Engineer: The target is a DUF3293 domain-containing protein from Thioalkalivibrio, possibly a single domain of it: MTVGPAPPRPDPALLAAYRAAEYVVPIGSRVCRLRIGQPVPESMQQWLAARGGAGWISACNPGSRPLTLLENLRRHQDLFRCLQAEGFDALVGYATDPAGQWPDETSLLVPDIALERLNRLALDFGQVAFLWLERAQPPRMWLADPGDPLPDPLAPPPSR

The starting design is a 66-residue minibinder: SDEELLGKLLEAALKKAGIPSSMVALQPINKTVEVEVDGDKYKATIVSEQNDDGSFTTTVTKEKLS

The predicted pose of the binder on its target:
Amino acid sequence: MTVGPAPPRPDPALLAAYRAAEYVVPIGSRVCRLRIGQPVPESMQQWLAARGGAGWISACNPGSRPLTLLENLRRHQDLFRCLQAEGFDALVGYATDPAGQWPDETSLLVPDIALERLNRLALDFGQVAFLWLERAQPPRMWLADPGDPLPDPLAPPPSR
Amino acid sequence: SDEELLGKLLEAALKKAGIPSSMVALQPINKTVEVEVDGDKYKATIVSEQNDDGSFTTTVTKEKLS
């Protein structure tokens, strides 16, 4: 069985759109709103404190090419079922474009997933990028890669 | 095709019902609205139901109006 081709290297404008997006997830009675490079809200810090990290992944719009909502919901359900079959307790959220240029993308917040496994799922679902969440760190974007996932090339250096 | 029409109906019905597409996989939905797609009027029903595994299944059905 052959592995399909890696996704093309992403356009800088696409990566800028991912950095500008807001990532929204209900956790209990609160709605956590996340942005790449910005501190996570206290409720997300508490949720992460009991966990060994978390991934943020969408099945929508593979290769960043738009599909219909119905097609994306089917892909979302497939990814959700893959995660459940592997024992991951995923929460449903979405990515939204505050400029309104891209439709919202249904997404999954996946606790206790290894970064390498998240990368493989992203590749299986044709995703260009995903987010990585760690306690006490801003969310970070990673690029899916057939080898190891690649860090965001424009991430600012860590502050002191 | 019928699948293409159902996709258009889903998007039109969510817009008419004021339900953001981002919320479809987050909540139960059972809504029926009247929409127009490609010059034809339909009564469209959106159902989103949570499965035992926590995922949501979304279906859209139609009734063409004369």
């Amino acid at each position: 069985m052959t592995v399909g081709p890696a996704p093309p290297r992403p356009d800088p404008a696409l990566l800028a759109a991912y950095r500008a997006a807001e990532y929204v997830v209900p956790i209990g009675s609160r709605v956590c709103r996340l942005r790449i490079g910005q501190p996570v809200p206290e409720s997300m810090q508490q949720w992460l404190a009991a966990r060994g990290g978390a991934g943020w992944i969408s099945a929508c719009n593979p290769g960043s090419r738009p599909l219909t909502l119905l097609e994306n919901l089917r892909r979302h359900q497939d990814l959700f079922r893959c995660l459940q079959a592997e024992g991951f307790d995923a929460l449903v959220g979405y990515a939204t474009d505050p400029a309104g240029q891209w439709p919202d993308e249904t997404s999954l917040l996946v606790p206790d997933i290894a970064l390498e496994r998240l990368n493989r799922l992203a590749l299986d679902f044709g995703q260009v990028a995903f987010l990585w969440l760690e306690r006490a760190q801003p969310p970070r974007m990673w690029l899916a890669d057939p080898g190891d996932p690649l860090p965001d090339p424009l991430a600012p250096p860590p502050s002191r | 095709s019928d699948e293409e029409l159902l996709g258009k109906l889903l998007e039109a019905a969510l817009k008419k019902a004021g339900i953001p597409s981002s919320m479809v996989a987050l909540q139960p939905i059972n809504k029926t609205v009247e929409v127009e797609v490609d010059g034809d009027k339909y009564k469209a029903t959106i159902v989103s139901e949570q499965n035992d595994d926590g995922s949501f299944t979304t279906t859209v059905t139609k009734e063409k109006l004369s």

How does it sit?

Analyst: All structures and outcomes here are computed predictions, with no experimental check. On the binder's first helix, Leu10 rests against target Leu69 and Leu70, Glu11 meets Leu69, and Glu3 forms a salt bridge with target Arg74. Its second helix runs from target Leu69 and Leu73 across to strand residues Pro26, Val92 and Tyr94. Farther along the binder, Asp53, Ser55 and Thr58 meet target Gln84, Phe80 and Leu73, respectively.

Engineer: What does E11Y do in the first helix?

Analyst: The modelled interface deteriorates. Binder Glu11 lies against target Leu69 and hydrogen-bonds to its backbone. The tyrosine design cannot be placed reliably, so its contacts are unknown.

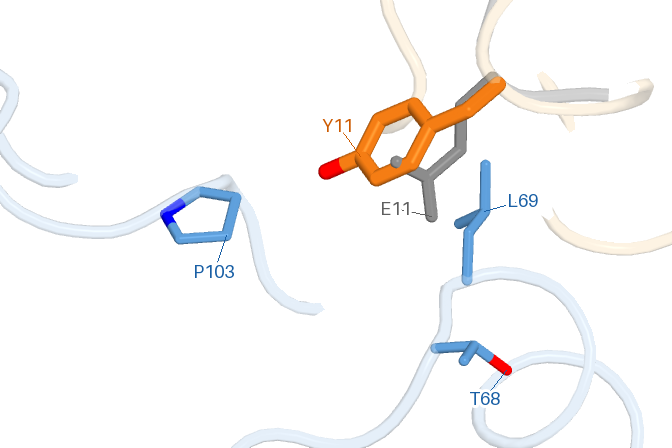
E11Y is shown with the old side chain in gray, the new one in orange, and target Thr68, Leu69 and Pro103 in blue. Each close-up shows one of several predicted models, with close polar atoms joined by dashes; only those that persist from model to model count as bonds in the text.

Engineer: And L26F, in the second helix?

Analyst: It is expected to reduce affinity. Binder Leu26 sits against target Pro26, Val92 and Tyr94, whereas phenylalanine trades Tyr94 for Gly93. A rigid ring may fit this hydrophobic patch less well than an aliphatic chain.

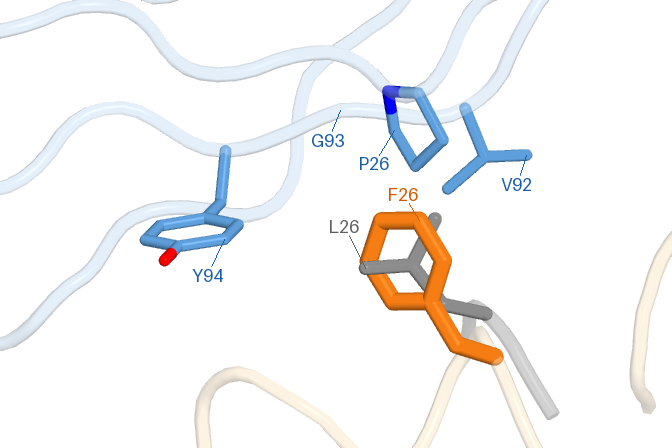
L26F appears with target Pro26, Val92, Gly93 and Tyr94.

Engineer: What about S21K in the same helix?

Analyst: The modelled interface deteriorates sharply. Binder Ser21 lies against target Leu69, and with lysine there is no dependable pose. A long, charged side chain may be hard to accommodate beside that leucine.

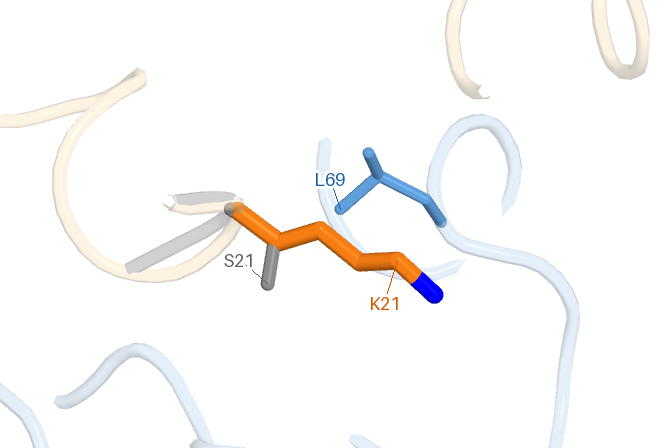
S21K is shown beside target Leu69.

Engineer: How does S55W fare, in the third strand?

Analyst: This replacement is expected to reduce affinity. Binder Ser55 touches target Phe80. Tryptophan could in principle pair with that aromatic ring, but the design's placement is uncertain, perhaps because there is too little room.

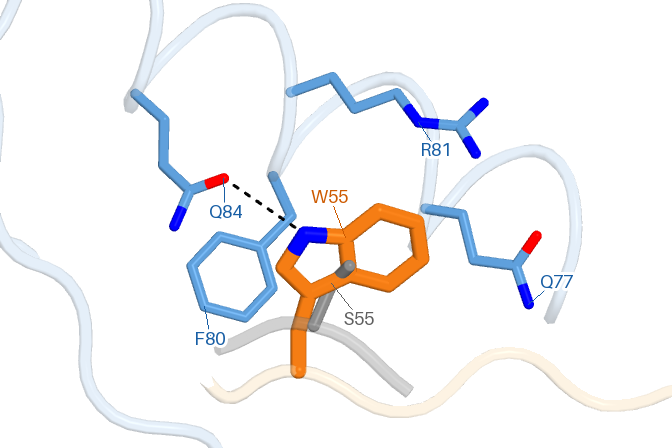
S55W appears with target Gln77, Phe80, Arg81 and Gln84.

Engineer: And A25L, in the second helix?

Analyst: The modelled interface is about as good as before, so alanine stays. Binder Ala25 only grazes target Leu73, His76, Val92 and Thr106. Leucine settles against all but Val92, yet the closer contact brings no clear benefit.

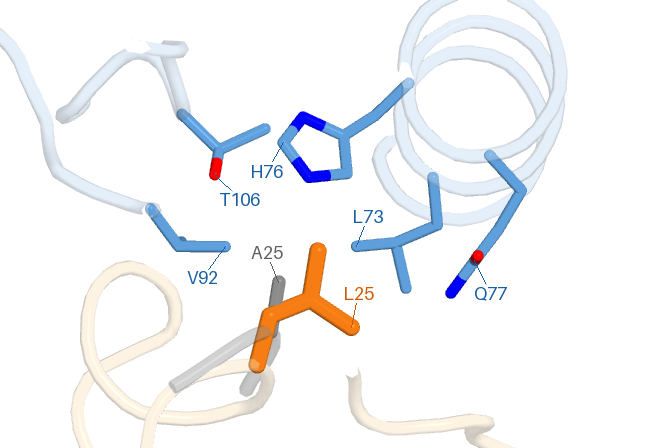
A25L is shown among target Leu73, His76, Gln77, Val92 and Thr106.

Engineer: What happens with T58G, in the third strand?

Analyst: It is expected to reduce affinity greatly. Binder Thr58 rests on target Leu73, while the glycine design has no reliable placement. Losing the side chain probably removes that support and may also loosen the strand.

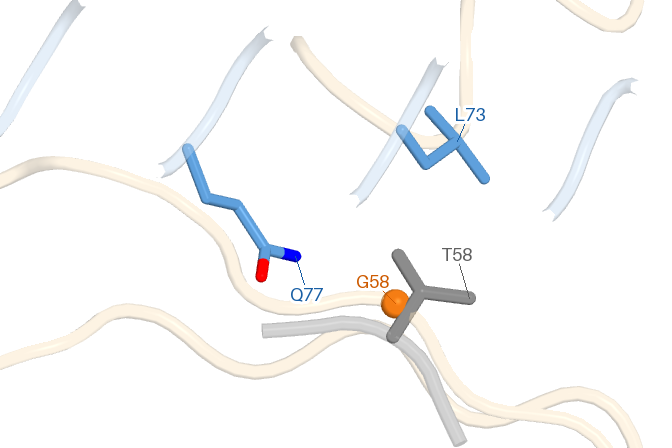
T58G appears beside target Leu73 and Gln77.

Engineer: And T58I?

Analyst: The modelled interface deteriorates. Like threonine, isoleucine meets target Leu73, but binder Leu26 loses contact with target Pro26. The extra bulk may shift how the binder sits.

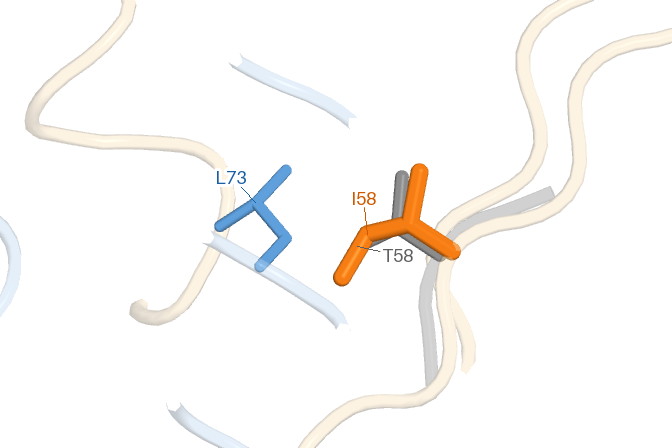
T58I is shown with target Leu73.

Engineer: What does L26Y give?

Analyst: It is expected to reduce affinity. Leucine's fit against target Pro26, Val92 and Tyr94 gives way to an uncertain pose. Together with the phenylalanine result, this suggests that aromatic rings suit the position poorly.

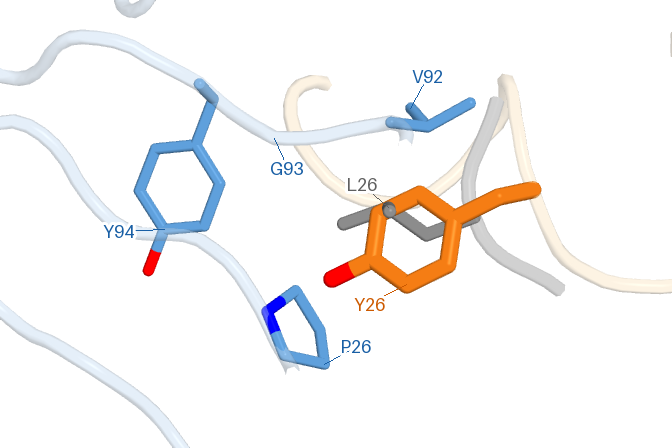
L26Y appears with target Pro26, Val92, Gly93 and Tyr94.

Engineer: How about G7N, in the first helix?

Analyst: The modelled interface improves, making this the best design so far. Binder Gly7 scarcely reaches target Leu70. Asparagine lies against target Thr68 and Leu70 and hydrogen-bonds to the backbone of Leu69 and Leu70. Its amide plausibly caps the start of that helix, where backbone NH groups lack partners. Elsewhere, binder Thr57 gains contact with target Gln77, while binder Glu11 loses its hydrogen bond to Leu69.

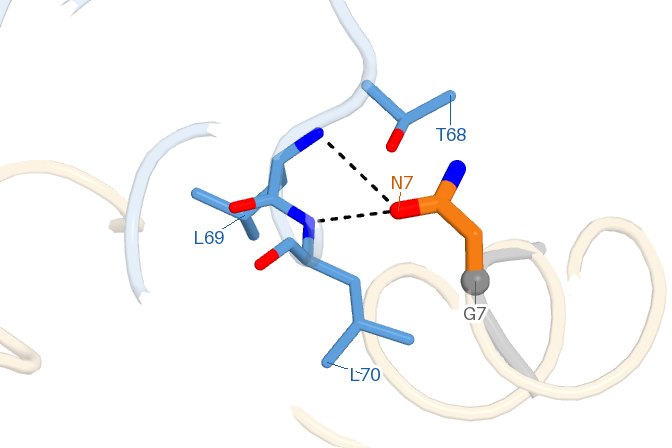
G7N is shown beside target Thr68, Leu69 and Leu70.

Engineer: With G7N carried forward, what does S55N do?

Analyst: Predicted affinity is essentially unchanged, and serine stays. Asparagine keeps the contact with target Phe80. Binder Asp53 also reaches Phe80 but loses a salt bridge with target Arg81, and binder Thr57 parts from target Gln77. These changes may offset one another.

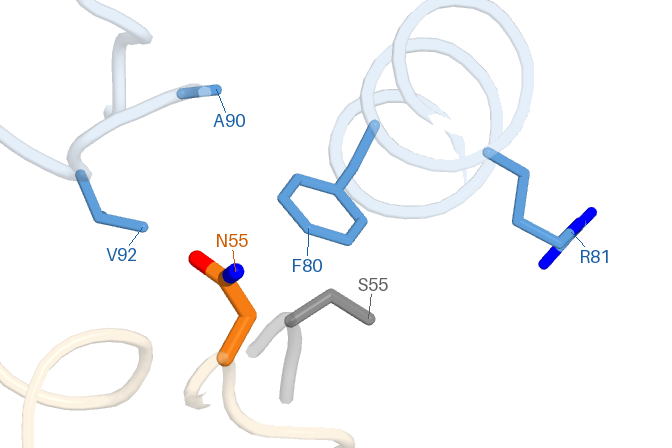
S55N appears with target Phe80, Arg81, Ala90 and Val92.

Engineer: And A25F?

Analyst: Here the modelled interface deteriorates. Phenylalanine presses on target Leu73 and His76, which alanine only brushes, but binder Asp53 loses its salt bridge to target Arg81 and binder Thr57 loses target Gln77. Those losses also accompany the neutral S55N, so the ring's bulk may be part of the cost.

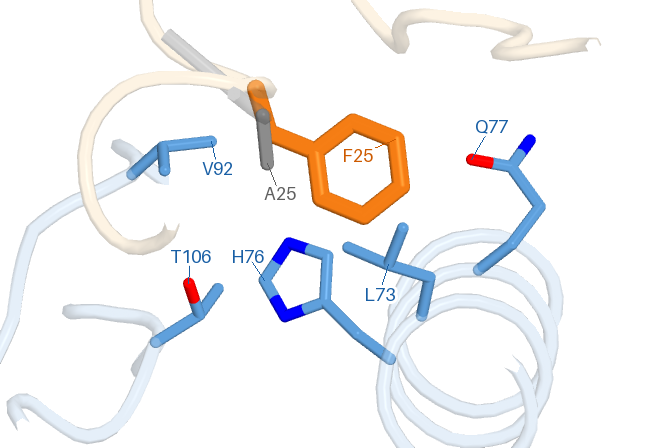
A25F is shown among target Leu73, His76, Gln77, Val92 and Thr106.

Engineer: What about L10R, in the first helix?

Analyst: It is expected to reduce affinity substantially. Binder Leu10 covers target Leu69 and Leu70, and no trustworthy arrangement emerges with arginine. A charge is probably unwelcome against these hydrophobic side chains.

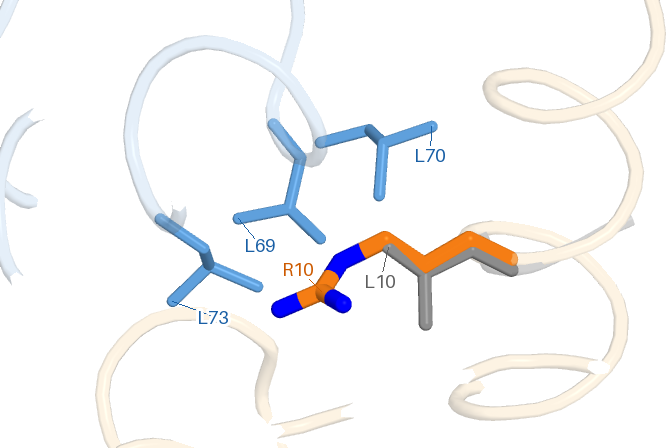
The L10R variant is laid onto the earlier design's pose, with target Leu69, Leu70 and Leu73.

Engineer: And F56L, in the third strand?

Analyst: This is expected to enhance affinity, and it joins G7N in the best design so far. Phenylalanine and leucine both make only glancing contact with target Gln77, so the contacts do not explain the gain.

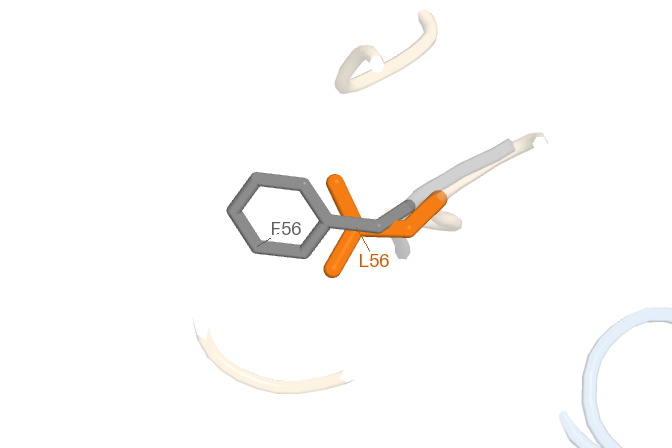
F56L is shown with no target residue close enough to draw.

Engineer: On that design, what does E11Q do?

Analyst: The modelled interface deteriorates. Glutamine touches target Leu69 just as glutamate does, leaving no explanation in the contacts. Since tyrosine also fares poorly here, the negative charge may matter.

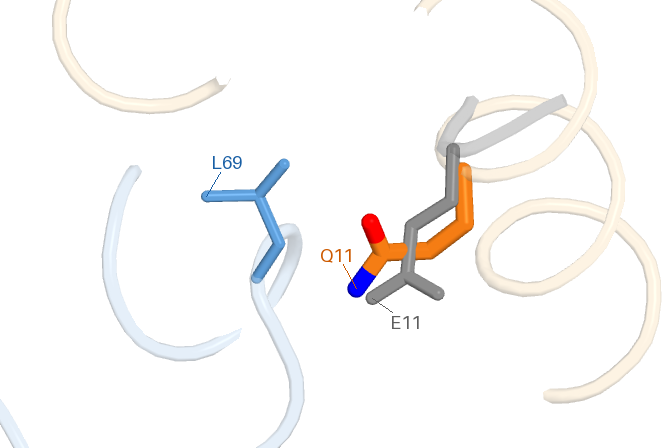
E11Q appears beside target Leu69.

Engineer: How does A25S fare?

Analyst: Expected affinity holds about level, so alanine remains. In place of alanine's faint contacts, serine hydrogen-bonds to target Thr106. That bond may only repay the cost of taking a hydroxyl out of water.

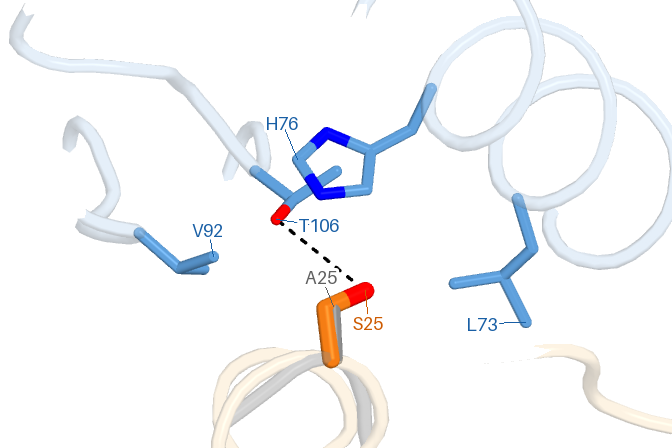
A25S is shown with target Leu73, His76, Val92 and Thr106.

Engineer: What happens with L26M?

Analyst: The modelled interface improves, and the best design so far becomes G7N+L26M+F56L. Methionine meets target Pro26, Val92 and Tyr94, as leucine does. Its flexible, unbranched chain may follow that surface more closely, though the contacts alone do not show this.

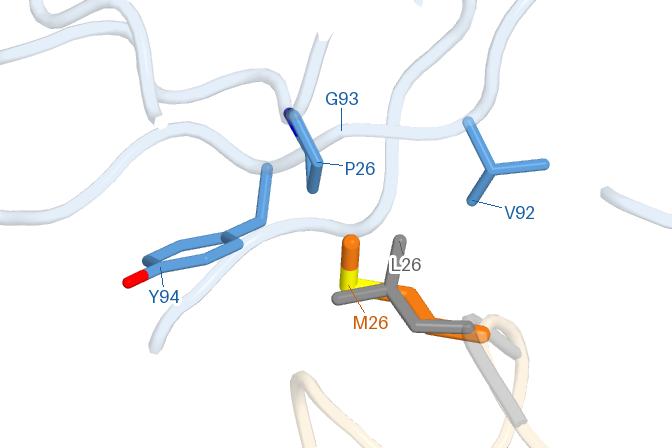
L26M appears with target Pro26, Val92, Gly93 and Tyr94.

Engineer: And N7E?

Analyst: The modelled interface deteriorates markedly. Glutamate still touches target Thr68 and Leu70, keeps the hydrogen bond to Leu70's backbone and adds one to Thr68. However, the bond to target Leu69's backbone disappears, as does binder Glu11's contact with Leu69. The longer side chain may cap the helix less neatly, or repel Glu11 a turn away.

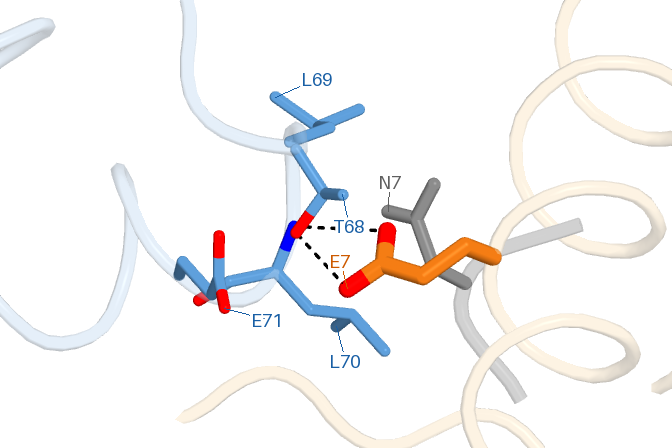
N7E is shown beside target Thr68, Leu69, Leu70 and Glu71.

Engineer: What about M26F?

Analyst: It is expected to reduce affinity greatly. Phenylalanine keeps methionine's contacts with target Pro26, Val92 and Tyr94 and adds Gly93, so lost contacts cannot account for it. As with the earlier rings here, shape seems the likely problem.

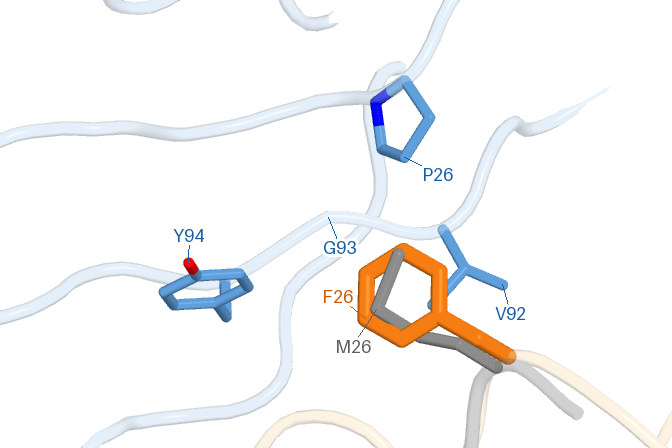
M26F appears with target Pro26, Val92, Gly93 and Tyr94.

Engineer: Which design is best overall?

Analyst: G7N+L26M+F56L, whose modelled interface improves greatly on the start and is predicted with confidence. Its sequence is: SDEELLNKLLEAALKKAGIPSSMVAMQPINKTVEVEVDGDKYKATIVSEQNDDGSLTTTVTKEKLS

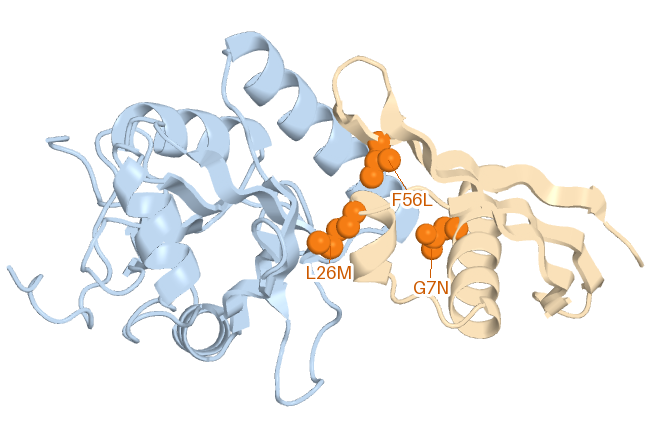
The whole final complex shows the target in pale blue, the binder in pale orange, and the side chains of G7N+L26M+F56L as orange spheres.

Engineer: What does this target want from a binder?

Analyst: Around target Leu69 and Leu70, the predictions favor asparagine at binder position 7 to bond with the backbone, hydrophobic leucine at 10, glutamate at 11 and a small serine at 21. Binder Val24 and Thr58 cover target Leu73, with threonine preferred to glycine or isoleucine. Against target Pro26, Val92 and Tyr94, they favor a flexible, non-aromatic hydrophobe at 26, particularly methionine. Leucine is preferred to phenylalanine at 56, for reasons unclear.

Polar contacts complete the final modelled interface. Binder Glu3 and Asp53 form salt bridges with target Arg74 and Arg81, respectively. Binder Ser22, Ser55 and Thr57 hydrogen-bond to target Asp104, Arg81 and Gln77, and Asp53's backbone to target Gln84, although most of these positions are untested by replacement.

The predictions disfavor aromatic rings at binder positions 11, 25 and 26, tryptophan at 55, long positive side chains at 10 and 21, glutamate at 7 and glutamine at 11. Position 25 tolerates leucine or serine without benefit, so added contact alone is no reason to expect higher affinity.